Reading the interface of a minibinder, mutant by mutant

The starting design is a 71-residue minibinder with two helices joined by a long loop. Its first helix and loop lie against the target, a dinitrogenase iron-molybdenum cofactor biosynthesis domain-containing protein from Eubacteriales.

Target: MSNSVSQAQPTLVIDCCSNRIRIHRRTLHLLGDPEYVQILINPTTRCIALRSSTDKRAERIHWNAIGEKQCCEFYSKYLIRQIRKVLFDVDTKQAYRIMGQFVAREELVYFCADKAVSISNYKEELE

Starting design: QSAEELLDELFDLAIKNAELLKRSIKEKKGSFINELNIAIRSFKGNPEEAAEYARRKIAIVERIIERAKQQ

Folding the sequences together gives this model.
């Protein structure tokens, strides 16, 4: 049994069962602790990009809600439906962890489907 | 038509035509972002602006598809 997995790389968790996206605090710090995060989905490269934003139409980061899990969570049936279509299977109920890459000159982190690993919720999510 | 419905149409359109879109997309030197990046908008902030964005993006994607068919 491993004591823990290092979270040095930015990670994104897509939980298709719970309709939830989880962004680790380190990913947000790489983006400069933004008030809003723009979520971009590219259907031809099958990637999700997160970018810092001041645009109120983007997703607001609730910094006061980041607790011991060190993650910001979004619940959106709608967002997960689009992610399923682009990155996975339209009817998947699995959770996926995607290791991302920070692109400093663009100030974004991107996460591509070919880096996604199906994970079990038994150990990471459910308490 | 709600922003959710318009974004559903947008992604369905883009996925259905992914091969044509790939052929038509030229990445600008030094840029990661291209015309096919679709921003998810907060509906709580201003859902009408999100719908307007989706409509504009659909029009852009339709134009790219049309150009790809002519190649």

On the binder's first helix, Phe11 and Ile15 meet a patch around target Val86, while Asp8 and Asp12 form salt bridges with target Lys85. In the binder's loop, Phe32 and Ile33 rest on target Tyr110 and Leu108, and Ile38 and Ile40 pair backbones with a target strand at Ile41 and Ile39.

All structures and outcomes are computed rather than measured, with each change judged by how a structure-predicting model scores the interface. Mutations are always in the binder, made on the incumbent, the best design so far.

What do Leu7→Asp, Leu36→Ile and Glu49→Ile do together?

Prediction: The mutant is far inferior by the score and cannot be placed reliably. Leu7 had grazed target Gln82, while Leu36 lay on target Thr44 and Glu49 on target Arg57. Without a trustworthy pose, the cause stays open.

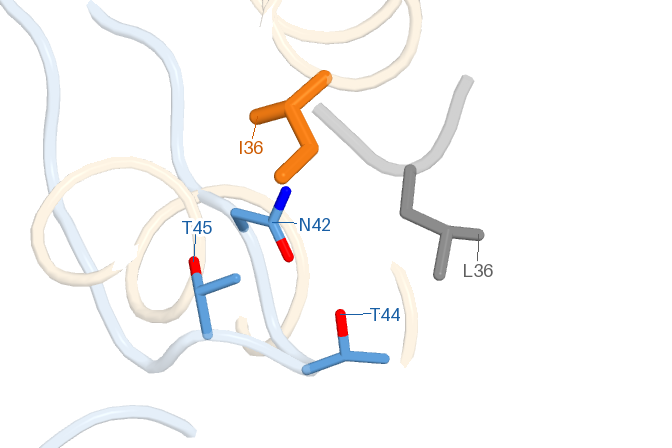
Leu36→Ile on the earlier pose, with the old side chain gray, the new orange, and target Asn42, Thr44 and Thr45 blue. Here and below, any dashes link polar atoms that lie close in one sampled model; the discussion ignores those that don't recur across predictions.

How does a mutant with Asp8→Trp, Phe11→Asn and Phe43→Ile fare?

Prediction: It is predicted to bind far worse, and no dependable pose emerges. Tryptophan cannot replace Asp8's salt bridges to target Arg81 and Lys85, and polar asparagine probably covers target Ile41 and Val86 poorly. Phe43's ring, previously against target Tyr78, also goes.

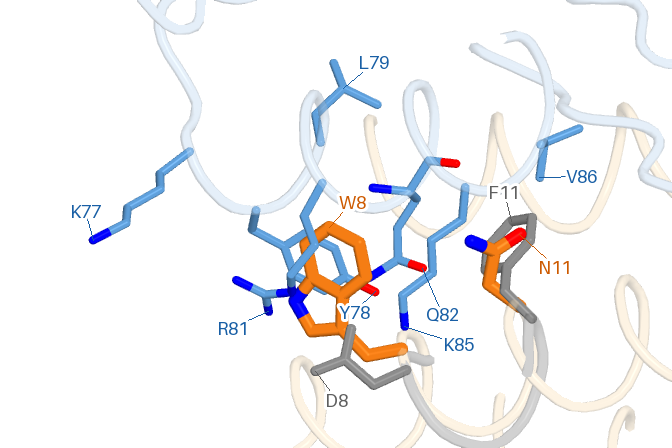
Phe11→Asn and Asp8→Trp on the earlier pose, near target Arg81, Gln82, Lys85 and Val86.

What follows from Lys22→Glu, Ile33→Met and Phe43→Tyr?

Prediction: By the score, this is far inferior. Met33 keeps target Leu108 and adds Leu40 and Arg51, but Glu22 scarcely reaches target Thr44, Tyr43 leaves target Tyr78, and binder Ser42 loses its backbone bond to target Arg57. The losses apparently outweigh the added packing.

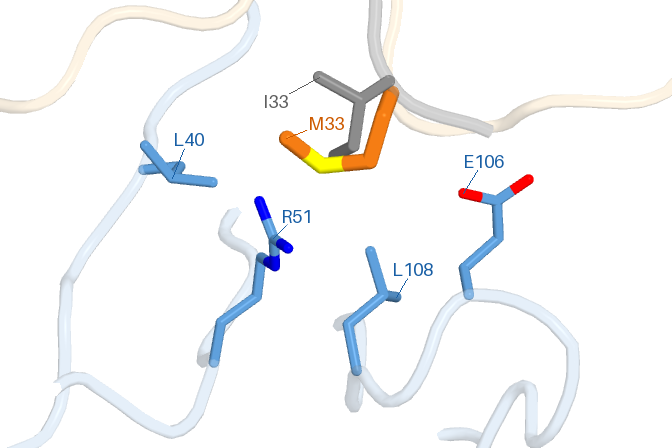
Ile33→Met with target Leu40, Arg51 and Leu108.

What about Asp12→Asn, Ile38→Thr and Ile40→Glu?

Prediction: Binding is predicted to be much worse, with the placement uncertain. Asn12 lacks the charge that paired with target Lys85, and polar side chains likely suit target Pro43, Ile41 and Leu79 less than the isoleucines did.

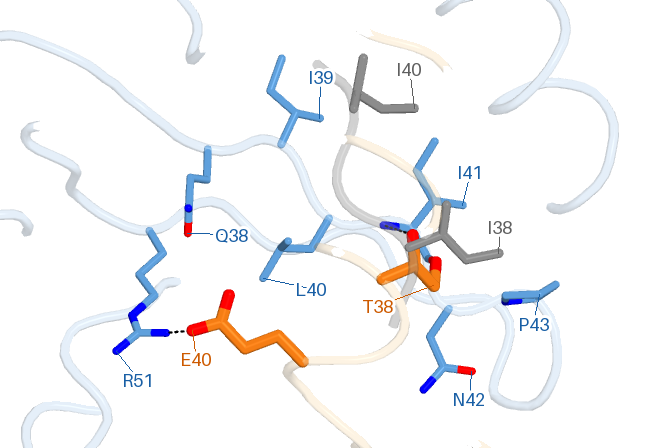
Ile38→Thr and Ile40→Glu with target Ile39, Ile41 and Pro43.

How do the shorter side chains of Ile38→Ala and Glu49→Asp compare?

Prediction: The mutant is far inferior by the score and has no reliable pose. Shortening may cost Ile38's packing against target Pro43, Glu49's reach to target Arg57, or both.

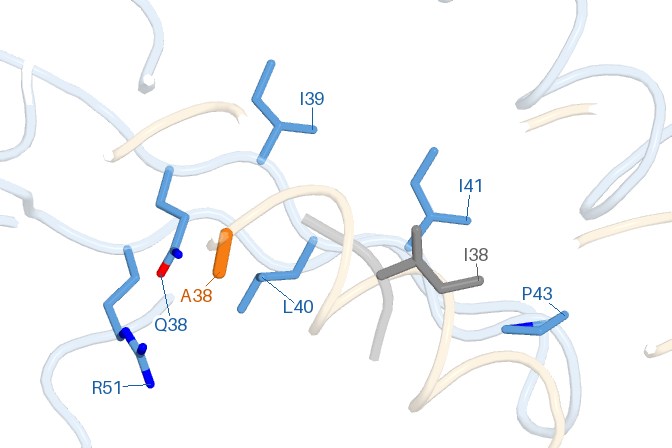
Ile38→Ala on the earlier pose, near target Ile41 and Pro43.

What happens with Ala39→Asp and Phe43→Leu in the loop?

Prediction: This mutant is superior by the score and becomes the incumbent. Where alanine only brushed the target strand, Asp39 hydrogen-bonds to its Gln38 and lies against its Leu40. Leu43 retains target Tyr78, and binder Lys44 gains a salt bridge to target Glu59. These gains seem to outweigh lost backbone bonds to target Arg105 and Arg57, though neither mutation can take sole credit.

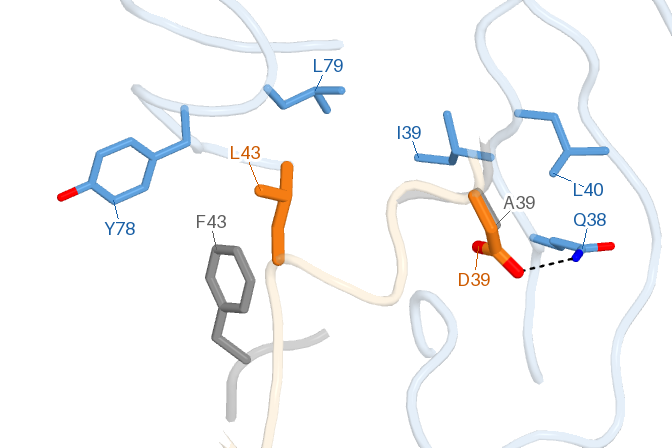
Ala39→Asp and Phe43→Leu with target Gln38, Leu40 and Tyr78.

What is the effect of Ala18→Lys and Leu36→Phe?

Prediction: The mutant is predicted to bind far worse. Phe36 touches target Thr44 as leucine did. Lys18 reaches that threonine more fully than alanine, but approaches target Arg46, so repulsion between like charges may contribute.

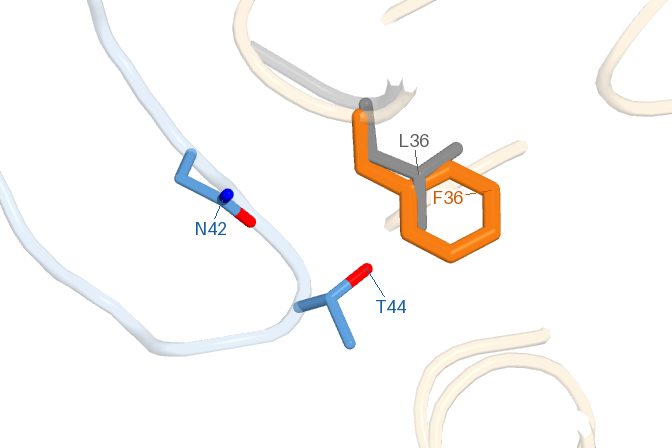
Leu36→Phe with target Asn42 and Thr44.

How does the loop respond to Ile38→Val and Ile40→Pro?

Prediction: The result is inferior by the score. Val38 keeps the backbone bond to target Ile41 but no longer reaches target Pro43, while Pro40 keeps target Leu79 and adds Ile41. The lost packing may matter, as may binder Glu49's lost salt bridge to target Arg57.

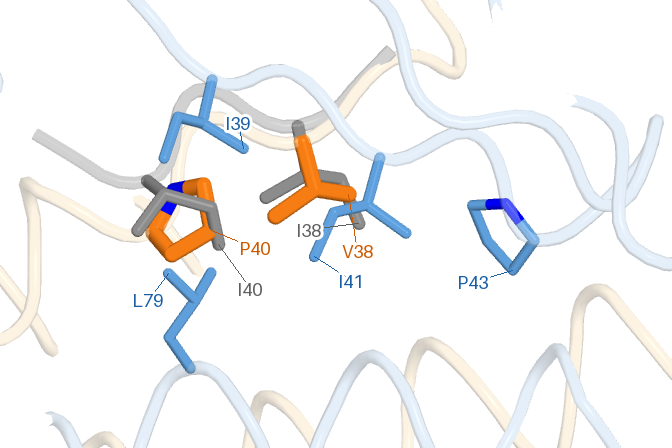
Ile38→Val and Ile40→Pro with target Ile41, Pro43 and Leu79.

What comes of Lys22→Asn, Leu36→Met and Lys44→Glu?

Prediction: The mutant is predicted to bind better, and all three mutations join the incumbent. Asn22 hydrogen-bonds to the backbone and side chain of target Thr44, which lysine had only grazed, and Met36 stays on that threonine. Residue 44 of the binder trades its salt bridge with target Glu59 for a hydrogen bond to target Ser76 and packing against Tyr78. Binder Arg41 also settles onto target Ile39 and Phe74. The new hydrogen bonds plausibly help, but their shares cannot be separated.

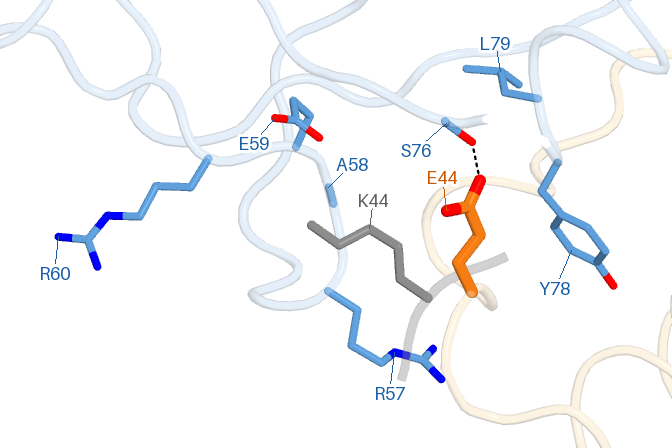
Lys44→Glu with target Glu59, Ser76 and Tyr78.

Where do Lys29→Leu and Ile40→Arg lead?

Prediction: They leave the design far inferior by the score. Binder position 29 makes no lasting contact either way. Arg40 keeps target Tyr78 and Leu79 and gains a backbone bond to target Ile39, but leaves Gln82, and binder Arg41 loses its packing against target Ile39 and Phe74. A charge may fit poorly in this largely nonpolar spot.

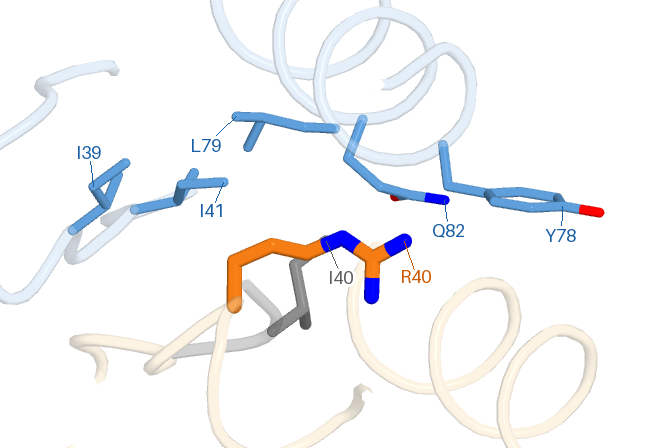
Ile40→Arg with target Ile39, Tyr78, Leu79 and Gln82.

How do Phe32→Leu, Arg41→Lys and Pro47→Lys fare?

Prediction: Much worse binding is predicted. Leu32 keeps target Val103 and Tyr110 but loses Leu108. Lys41 preserves the salt bridge to target Glu59 without arginine's packing on target Ile39 and Phe74. Binder position 47 stays off the interface, so lost packing is a plausible cause.

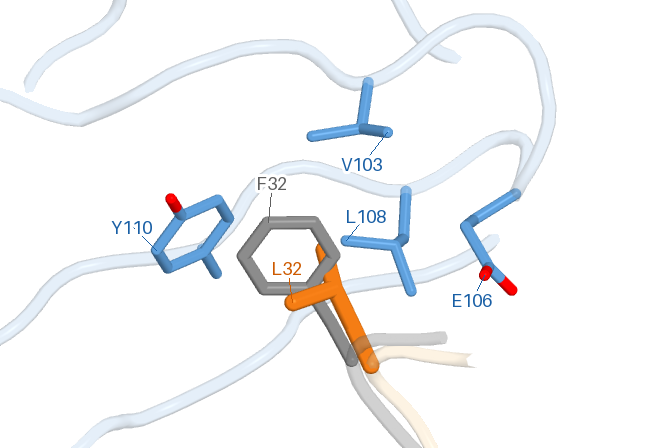
Phe32→Leu with target Val103, Leu108 and Tyr110.

What if Ile38→Glu, Ile40→Arg and Arg41→Lys are combined?

Prediction: The combination is far inferior by the score, and the pose shifts. Glu38 and Arg40 form salt bridges with target Arg57 and Glu59, but the backbone pairing with target Ile41 disappears, as does binder Asp8's bridge to target Lys85. New charge pairs apparently do not compensate.

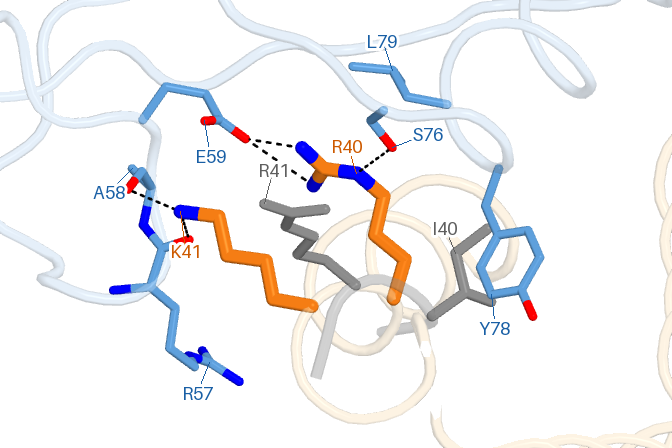
Arg41→Lys and Ile40→Arg near target Arg57, Glu59 and Tyr78, with the old binder overlaid on the new pose.

And Ile40→Arg with Arg41→Lys, keeping Ile38?

Prediction: This too is predicted to bind far worse, in a different pose. Arg40 pairs with target Glu59 and leaves Leu79, while Lys41 moves to target Arg57. A large loss therefore does not require Ile38→Glu.

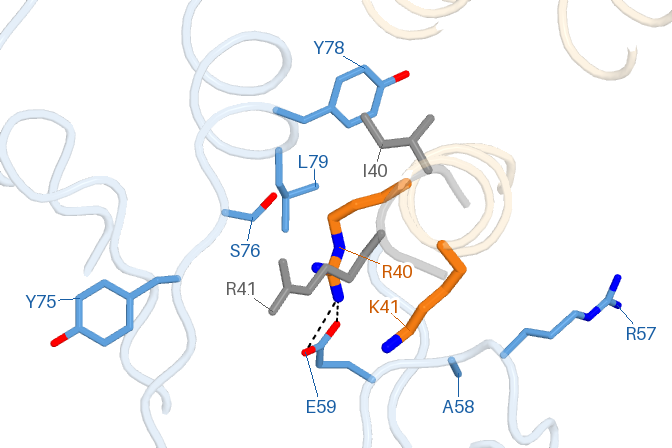
Arg41→Lys and Ile40→Arg near target Arg57, Glu59 and Leu79, with the old binder overlaid on the new pose.

And Ile38→Glu with Ile40→Arg, keeping Arg41?

Prediction: Again the mutant is far inferior by the score, now without a credible placement. Charges replace the isoleucines that covered target Pro43 and Leu79, which suggests that this stretch needs nonpolar side chains.

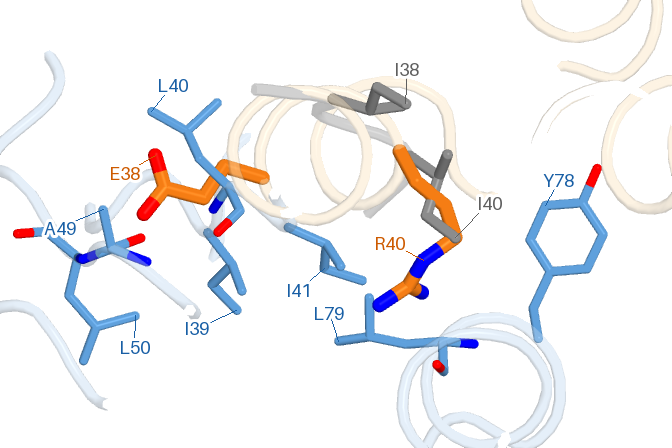
Ile38→Glu and Ile40→Arg on the earlier pose, near target Ile41, Tyr78 and Leu79.

What results from Asp12→Glu, Phe32→Ser and Ile33→Thr?

Prediction: The design is predicted to bind much worse. Glu12 misses the salt bridge to target Lys85. Ser32 and Thr33 give up the patch of target Val103, Leu108 and Tyr110, probably being too small and polar, although Thr33 gains a backbone hydrogen bond to target Asn42.

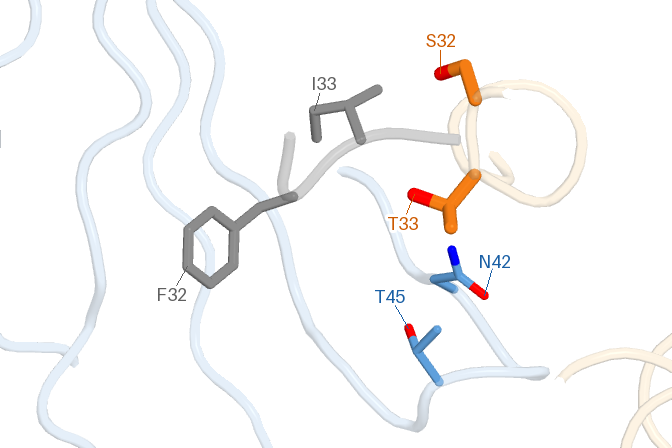
Phe32→Ser and Ile33→Thr near target Asn42 and Thr45, with the old binder overlaid on the new pose.

What do Pro47→Lys and Val61→Ala do in the second helix?

Prediction: The mutant is inferior by the score. Neither position steadily touches the target before or after, so direct contacts do not explain this. Binder Arg41 and Glu44 slip off target Phe74 and Tyr78, perhaps through a change in the binder's fold.

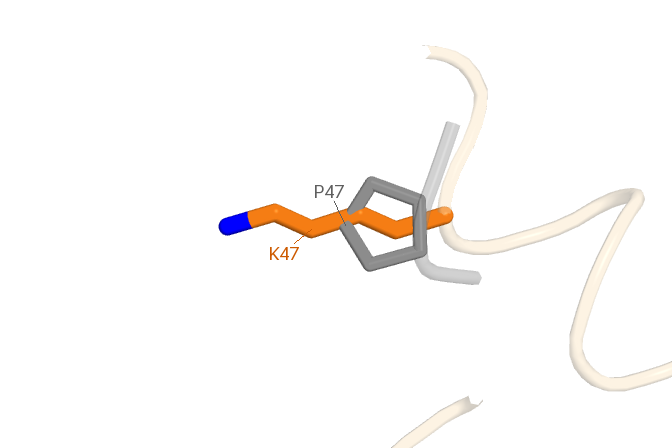
Pro47→Lys, with no target residue near enough to draw.

How about Asn22→Gln, Ser31→Arg and Arg41→Tyr?

Prediction: Binding is predicted to be far worse. Gln22 loses the hydrogen bonds to target Thr44, and Arg31 the one to target Glu106. Tyr41 leaves target Ile39 and Phe74 for Arg57 and Ala58, and meets target Glu59 with a hydrogen bond instead of a salt bridge. Side-chain length may matter as much as polarity here.

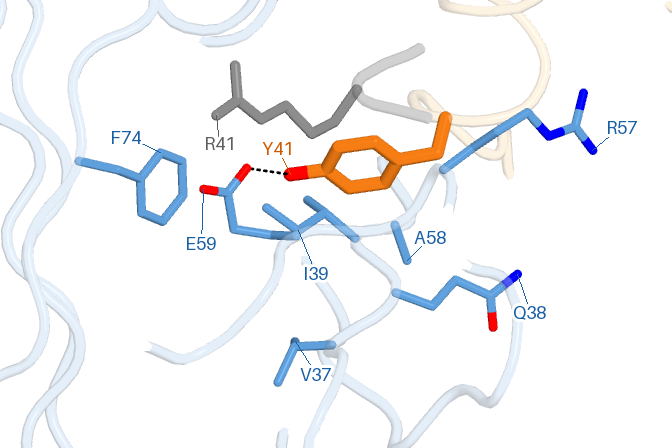
Arg41→Tyr with target Ile39, Arg57, Glu59 and Phe74.

What happens with Glu4→Asp, Phe11→Gln and Leu43→Met?

Prediction: The mutant is far inferior by the score, and the binder shifts. Asp4 gains a salt bridge to target Arg81 and Met43 reaches target Tyr78. However, Gln11 lacks the ring's contacts with target Ile41 and Gln82, and binder Asp8 loses its bonds to target Arg81 and Gln82. Phe11 may help seat the helix.

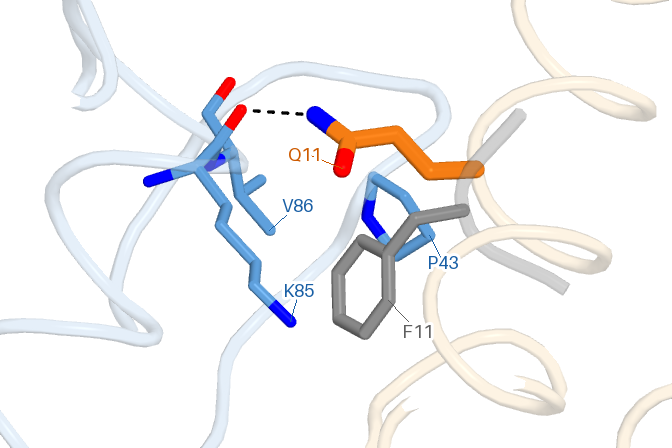
Phe11→Gln near target Pro43, Lys85 and Val86, with the old binder overlaid on the new pose.

The best design overall carries Lys22→Asn, Leu36→Met, Ala39→Asp, Phe43→Leu and Lys44→Glu. It is predicted to bind far better than the start, with a confidently modelled interface.

Final design: QSAEELLDELFDLAIKNAELLNRSIKEKKGSFINEMNIDIRSLEGNPEEAAEYARRKIAIVERIIERAKQQ

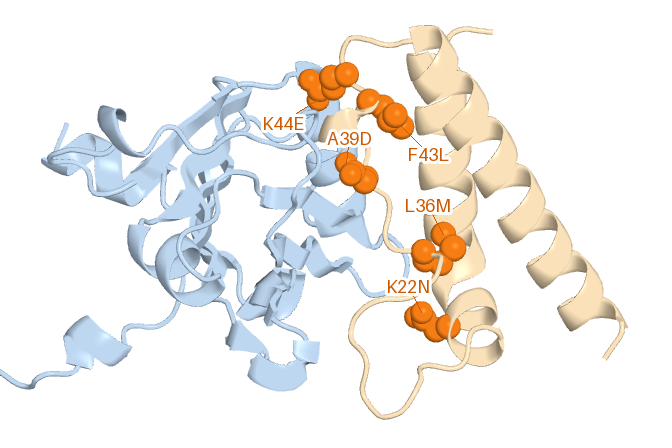
The final complex, with the target pale blue, the binder pale orange and side chains that differ from the start as orange spheres.

Because mutations came in groups, preferences at single positions remain inferences. The predictions favor nonpolar binder anchors: Phe11 on target Ile41 and Val86, Phe32 and Ile33 around target Leu108, Ile38 on target Pro43 with its backbone paired to the strand, and Ile40 on target Tyr78 and Leu79.

Around these, they favor acidic Asp8 and Asp12 facing the target's Arg81 and Lys85, Glu49 facing target Arg57, and Arg41, which both packs and pairs with target Glu59. They also favor hydrogen bonds from binder Asn22, Ser31, Asp39 and Glu44 to target Thr44, Glu106, Gln38 and Ser76, respectively. They disfavor shrinking the anchors or making them polar or charged, placing a positive charge beside target Arg46, and gaining salt bridges at the expense of the established packing.